# A minibinder for a bacterial DUF488 domain-containing protein

Target sequence: MTTELFTIGYARATQDALTGVLVDTGVKLLADIRALPLSRRPGFSKTSLATATQNAGMTYRHFKHLGTPREGRDAARRGDLGTLRHIYEGQLELPEALAQMAELQALAQEGRTCLLCYCEETAKCHRALLIEAAFEDWLIRDLHAGPTIP

Starting binder sequence: MSEETEEEREYRKRKKRRRYMIYIIMLLMRMEGSGDYEFLNFLRDALEKASAKEEDGLIGSWIEKSKKFRDKYRDLEKKVAEILEGLIKALEA

Every structure here, and every gain, loss or tie, is a computational estimate rather than a measurement.

## Helix 1 and the target's acidic residues

With leucine in place of Arg19, glutamate in place of Met29 and serine in place of Gly86, the binder is predicted to lose affinity relative to the parent sequence, meaning the best design so far. Leu19 gives up arginine's salt bridges to target Glu136 and Asp137, Glu29 loses methionine's packing against target Ala102, and Ser86 makes no lasting contact. No single swap can be blamed, and none is kept.

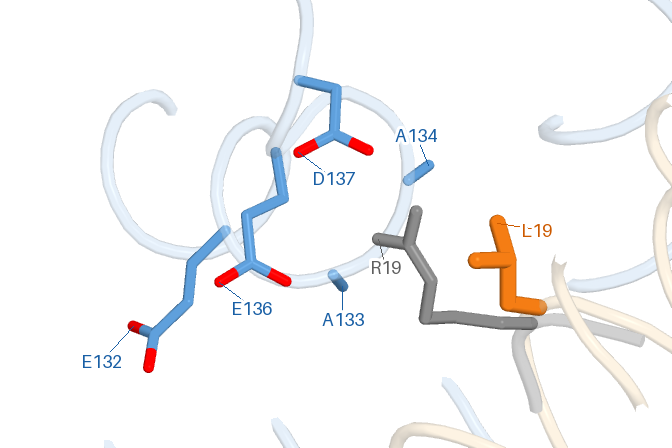
Leucine (orange) in place of binder Arg19 (gray), with target residues including Ala133, Glu136 and Asp137 in blue. In every panel, a dashed line is a polar contact in that particular model; the text goes by what most predictions agree on, which may be fewer bonds.

The modeled complex suggests that tyrosine in place of Arg14, lysine in place of Arg19 and valine in place of Ile83 leave binding about unchanged. Tyr14 trades salt bridges to target Glu89 and Glu93 for a hydrogen bond to the Glu89 backbone, while still resting against Glu93. Lys19 stays paired with target Glu136, and Val83 is off the interface. The parent sequence stands.

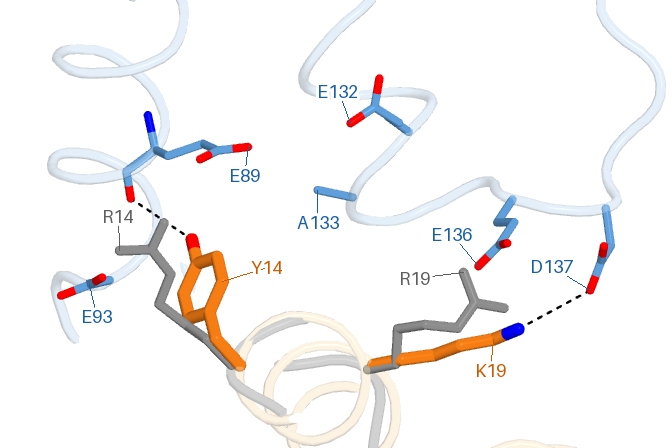
Tyrosine and lysine in place of binder Arg14 and Arg19, with target Glu89, Glu93 and Glu136.

## The nonpolar patch and its flanks

With leucine in place of Ile25, glutamine in place of Met26 and lysine in place of Glu82, the complex is predicted to form far less readily. In the parent sequence, Ile25 and Met26 cover target Leu98, Ala102, Gln105 and Ala106, while Glu82 only grazes target Met1. The mutant cannot be placed reliably, so disrupted packing is only an inference.

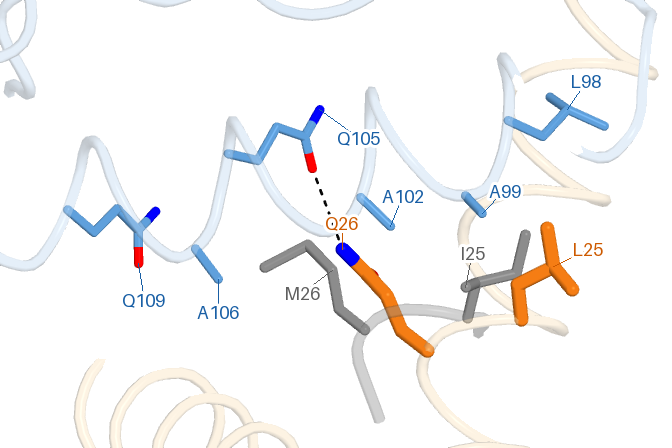
Leucine and glutamine in place of binder Ile25 and Met26, with target Leu98, Ala102 and Ala106.

After taking tyrosine in place of Lys15, leucine in place of Lys79 and tryptophan in place of Gly86, the binder shows a large computed loss in affinity. Tyr15 gains hydrogen bonds to target Glu136 and the Glu132 backbone, and Trp86 lies against target Met1, Thr3 and Gln109. However, Leu79 loses lysine's hydrogen bond to target Gln109, and binder Arg14 stops packing against target Glu93. Added contacts evidently need not improve a design.

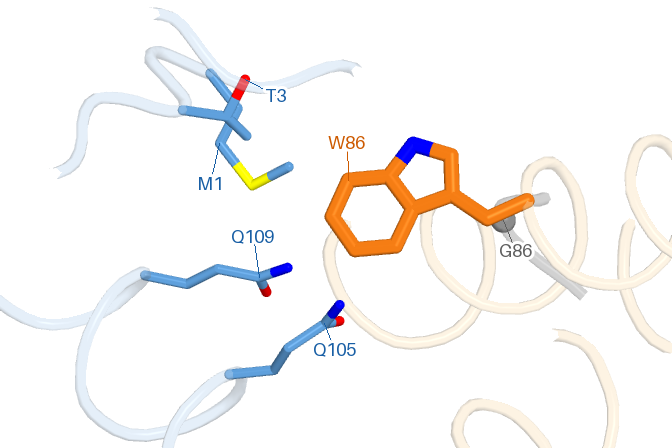
Tryptophan in place of binder Gly86, with target Met1, Thr3 and Gln109.

The modeled complex suggests that serine in place of Met1, histidine in place of Arg14 and lysine in place of Ala52 tighten binding. His14 replaces arginine's salt bridges with a hydrogen bond to target Glu89 and stays against target Glu93. Binder Arg18 now forms a salt bridge with Glu89, perhaps because a competing positive charge is gone. Ser1 and Lys52 make no lasting contact but may still contribute. This mutant becomes the parent sequence.

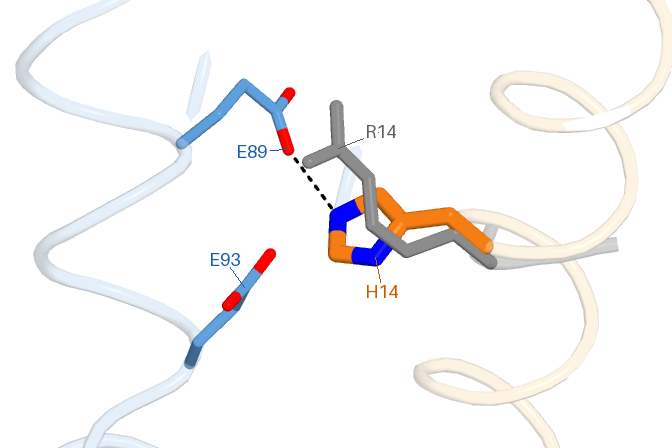
Histidine in place of binder Arg14, with target Glu89 and Glu93.

With asparagine in place of Ile22, threonine in place of Tyr23 and tyrosine in place of Met26, the complex is expected to form much less readily. Ile22 normally nestles among target Met101, Ala102 and Ala134, whereas Tyr23 just brushes target Gln105. No dependable arrangement emerges for the mutant; a polar amide at 22 or a bulky ring at 26 may fit the patch poorly.

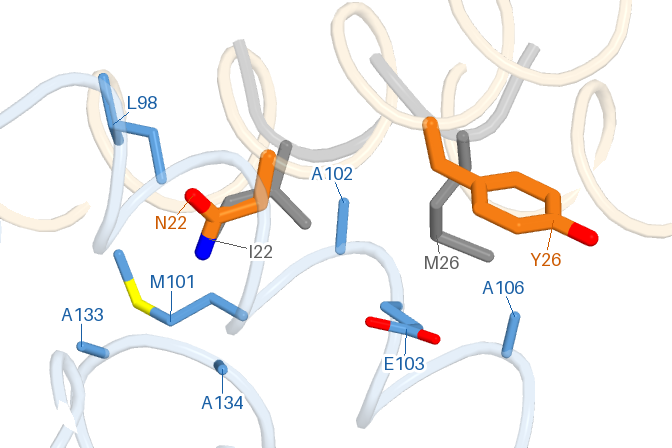
Asparagine and tyrosine in place of binder Ile22 and Met26, with target Met101, Ala102, Ala106 and Ala134.

Given arginine in place of His14, histidine in place of Arg19 and tyrosine in place of Lys79, the binder is predicted to lose affinity. As Arg14 returns, binder Arg18 loses its salt bridge to target Glu89, consistent with competition between the arginines. His19 exchanges a salt bridge with target Glu136 for a backbone hydrogen bond to target Ala133, and Tyr79 drops the hydrogen bond to target Gln109.

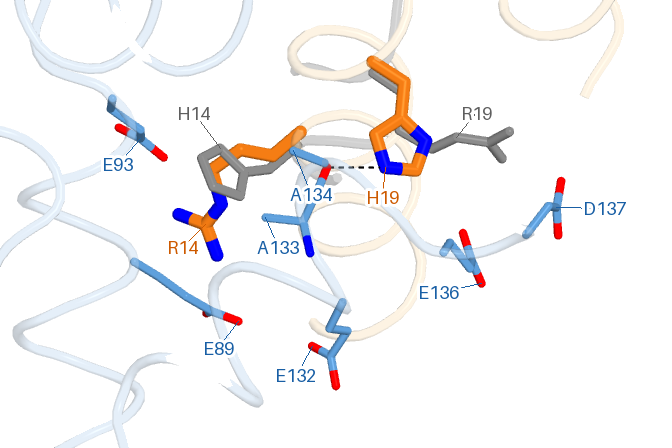
Arginine and histidine in place of binder His14 and Arg19, with target Glu89, Glu93, Ala133 and Glu136.

The modeled complex suggests that valine in place of Arg19, glutamate in place of Met26 and isoleucine in place of Glu82 greatly loosen binding. Val19 cannot pair with target Glu136, and Glu26 leaves target Ala102 while holding a charge beside target Ala106, plausibly a costly place to shed water. Binder Arg18 also loses target Glu89 and Met101. New salt bridges from binder Arg30 and Lys79 to target Glu110, and Ile82's packing against target Met1, do not compensate.

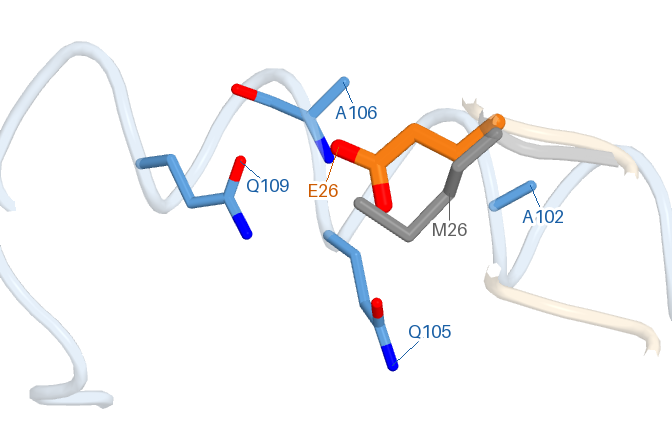
Glutamate in place of binder Met26, with target Ala102, Gln105 and Ala106.

## The rim of the interface and beyond

With alanine in place of Tyr20, methionine in place of Ile24 and serine in place of Gly86, the complex is predicted to form more readily. None of these positions steadily touches the target, before or after. Binder Tyr11 gains a hydrogen bond to target Glu132 and binder Arg18 slips off target Met101, but the contacts do not clearly explain the gain. All three swaps carry forward.

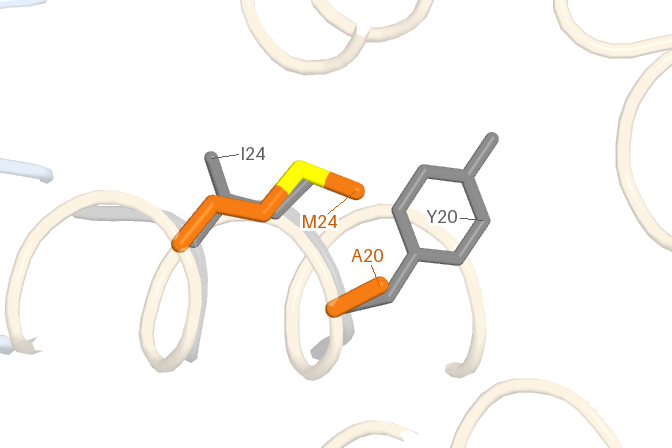
Alanine and methionine in place of binder Tyr20 and Ile24, with no target residue close enough to draw.

After taking asparagine in place of Glu3, serine in place of Lys16 and asparagine in place of Met29, the binder shows a predicted gain in affinity. Asn29 abandons methionine's contact with target Ala102, which therefore seems dispensable, and Asn3 and Ser16 stay clear of the target. Binder Arg18 regains target Met101, while binder Tyr11 releases target Glu132. The cause is uncertain, and this mutant becomes the parent sequence.

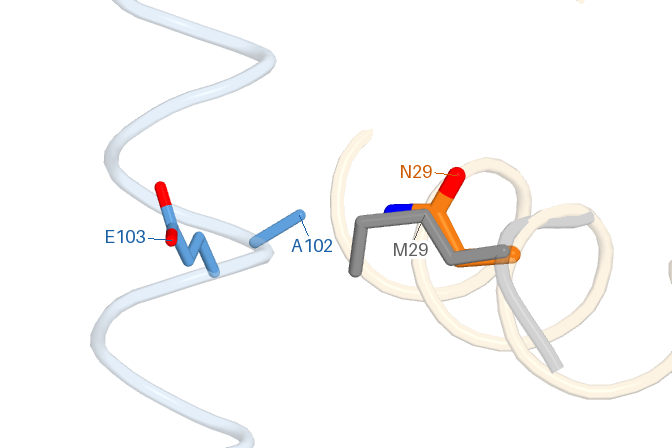
Asparagine in place of binder Met29, with target Ala102 and Glu103.

The modeled complex suggests that leucine in place of Arg19, glutamate in place of Tyr37 and glutamine in place of Glu85 hardly change binding. Leu19 forfeits the salt bridge to target Glu136 and only skims target Ala133 and Ala134; the other swaps lie off the interface. That bridge appears optional here, so its loss alone may not explain the earlier setbacks. The parent sequence is retained.

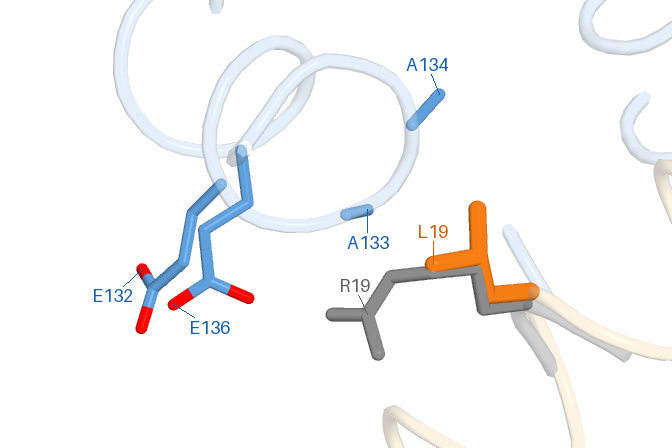
Leucine in place of binder Arg19, with target Ala133, Ala134 and Glu136.

With glutamate in place of Tyr37, glutamate in place of Asp56 and phenylalanine in place of Leu84, the complex is expected to form about as readily as before. Neither the old nor the new side chains engage the target, which fits the tie. The swaps are not kept.

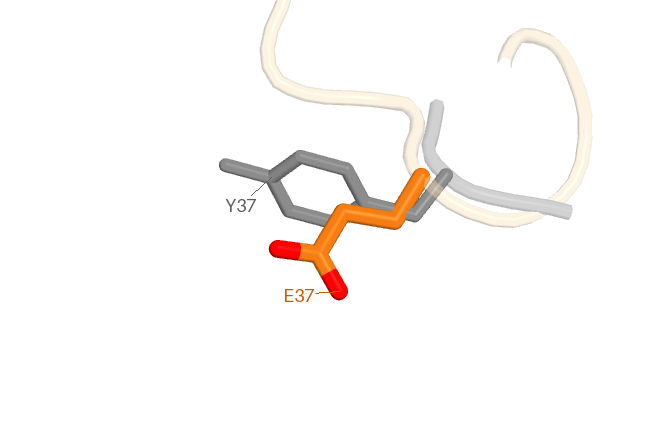
Glutamate in place of binder Tyr37, with no target residue near enough to show.

## The contact face of helix 1

Given glutamate in place of Arg18, leucine in place of Ile22 and arginine in place of Lys79, the binder suffers a large predicted loss in affinity. In the parent sequence, Arg18 pairs with target Glu89 and lies along target Leu92, Met101 and Ala133, while Lys79 scarcely reaches target Gln109. The mutant has no trustworthy placement. Repulsion between Glu18 and target Glu89 is plausible, though altered branching at 22 may also matter.

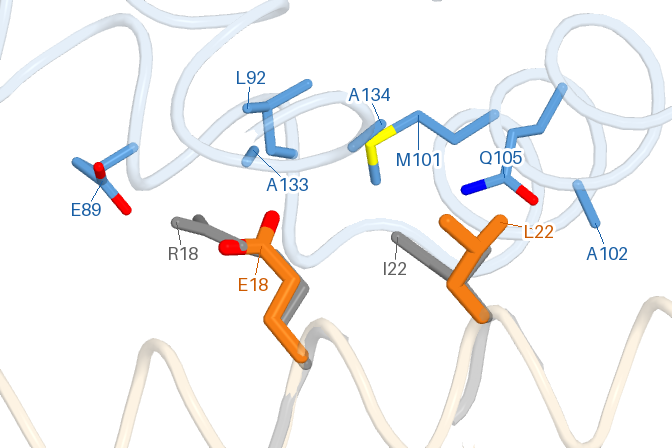
Glutamate and leucine in place of binder Arg18 and Ile22, overlaid on the parent's pose, with target Glu89, Leu92 and Met101.

The modeling suggests that glutamate in place of Tyr11, tyrosine in place of His14 and tyrosine in place of Arg18 sharply loosen binding. All three original side chains engage target Glu89, and Tyr11 also hydrogen-bonds to target Arg85. The mutant's position on the target is too uncertain to read. Since Tyr14 is tolerated in an earlier mutant, the swaps at 11 and 18 are likelier causes.

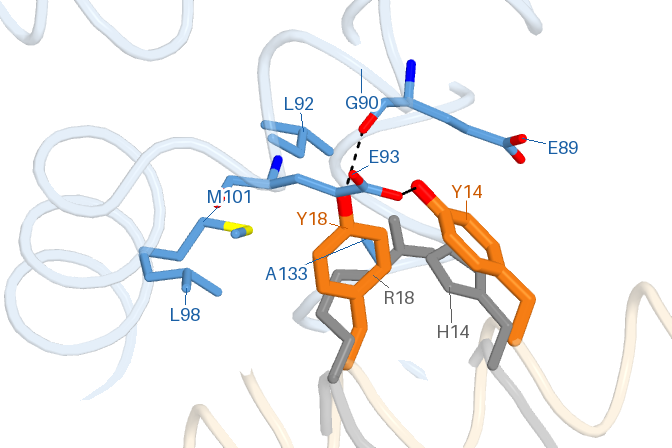
Tyrosines in place of binder His14 and Arg18, with target Glu89, Leu92, Glu93 and Met101.

With histidine in place of Tyr11, lysine in place of Arg19 and leucine in place of Ile25, the complex is predicted to form far less readily. Lys19 and Leu25 keep their predecessors' contacts, but His11 loses the hydrogen bonds to target Arg85 and Glu89. Binder His14 also releases Glu89, binder Arg18 leaves target Met101, and binder Lys15 switches from target Glu132 to Glu136. Losing Tyr11 is a likely cause, although Leu25 appears only in mutants that fare much worse.

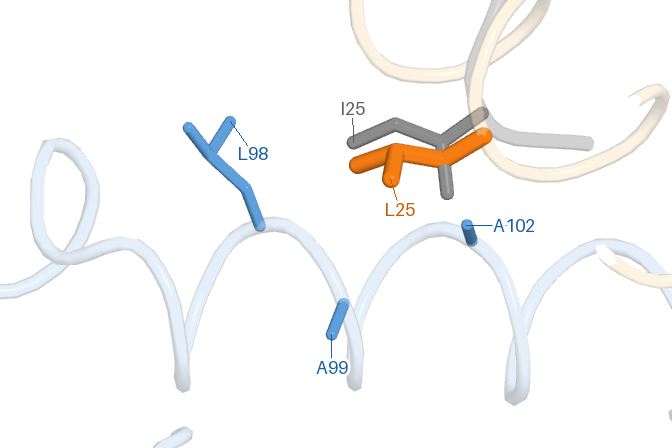
Leucine in place of binder Ile25, with target Leu98, Ala99 and Ala102.

## The whole interface

The best design is the mutant that introduces Asn3, Ser16 and Asn29, inheriting Ser1, His14, Ala20, Met24, Lys52 and Ser86. It is predicted to bind far better than the start, with a confidently modeled interface.

Final binder sequence: SSNETEEEREYRKHKSRRRAMIYMIMLLNRMEGSGDYEFLNFLRDALEKASKKEEDGLIGSWIEKSKKFRDKYRDLEKKVAEILESLIKALEA

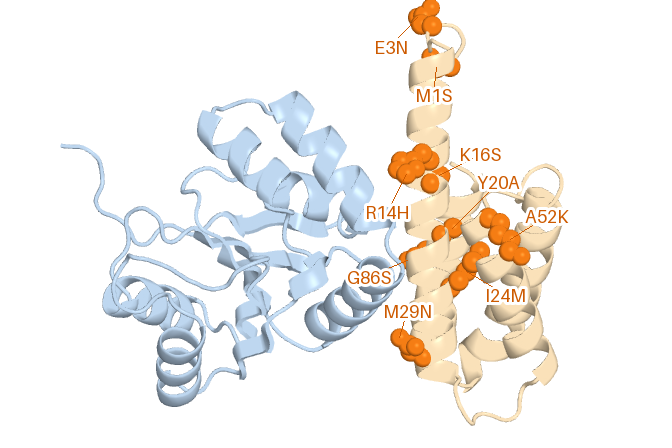
The final complex, with the target pale blue, the binder pale orange and side chains that differ from the start as orange spheres.

The predictions favor a binder whose first helix joins a polar network to nonpolar packing. On the polar side, Tyr11 hydrogen-bonds to target Arg85 and Glu89, His14 meets target Glu89 and Glu93, and Arg18 supplies both a charge for Glu89 and a long side chain for target Leu92, Met101 and Ala133. Binder Lys15 and Arg19 pair with target Glu132 and Glu136, though position 19 can tolerate change. On the nonpolar side, binder Ile22, Ile25 and Met26 surround target Ala102.

The predictions disfavor polar or charged side chains at binder positions 22 and 26, replacing Tyr11 or Arg18, and assuming that leucine can substitute for isoleucine. Extra nonpolar bulk on helix 4 brings no evident benefit. Because every mutant combines several swaps, each of these preferences remains an inference.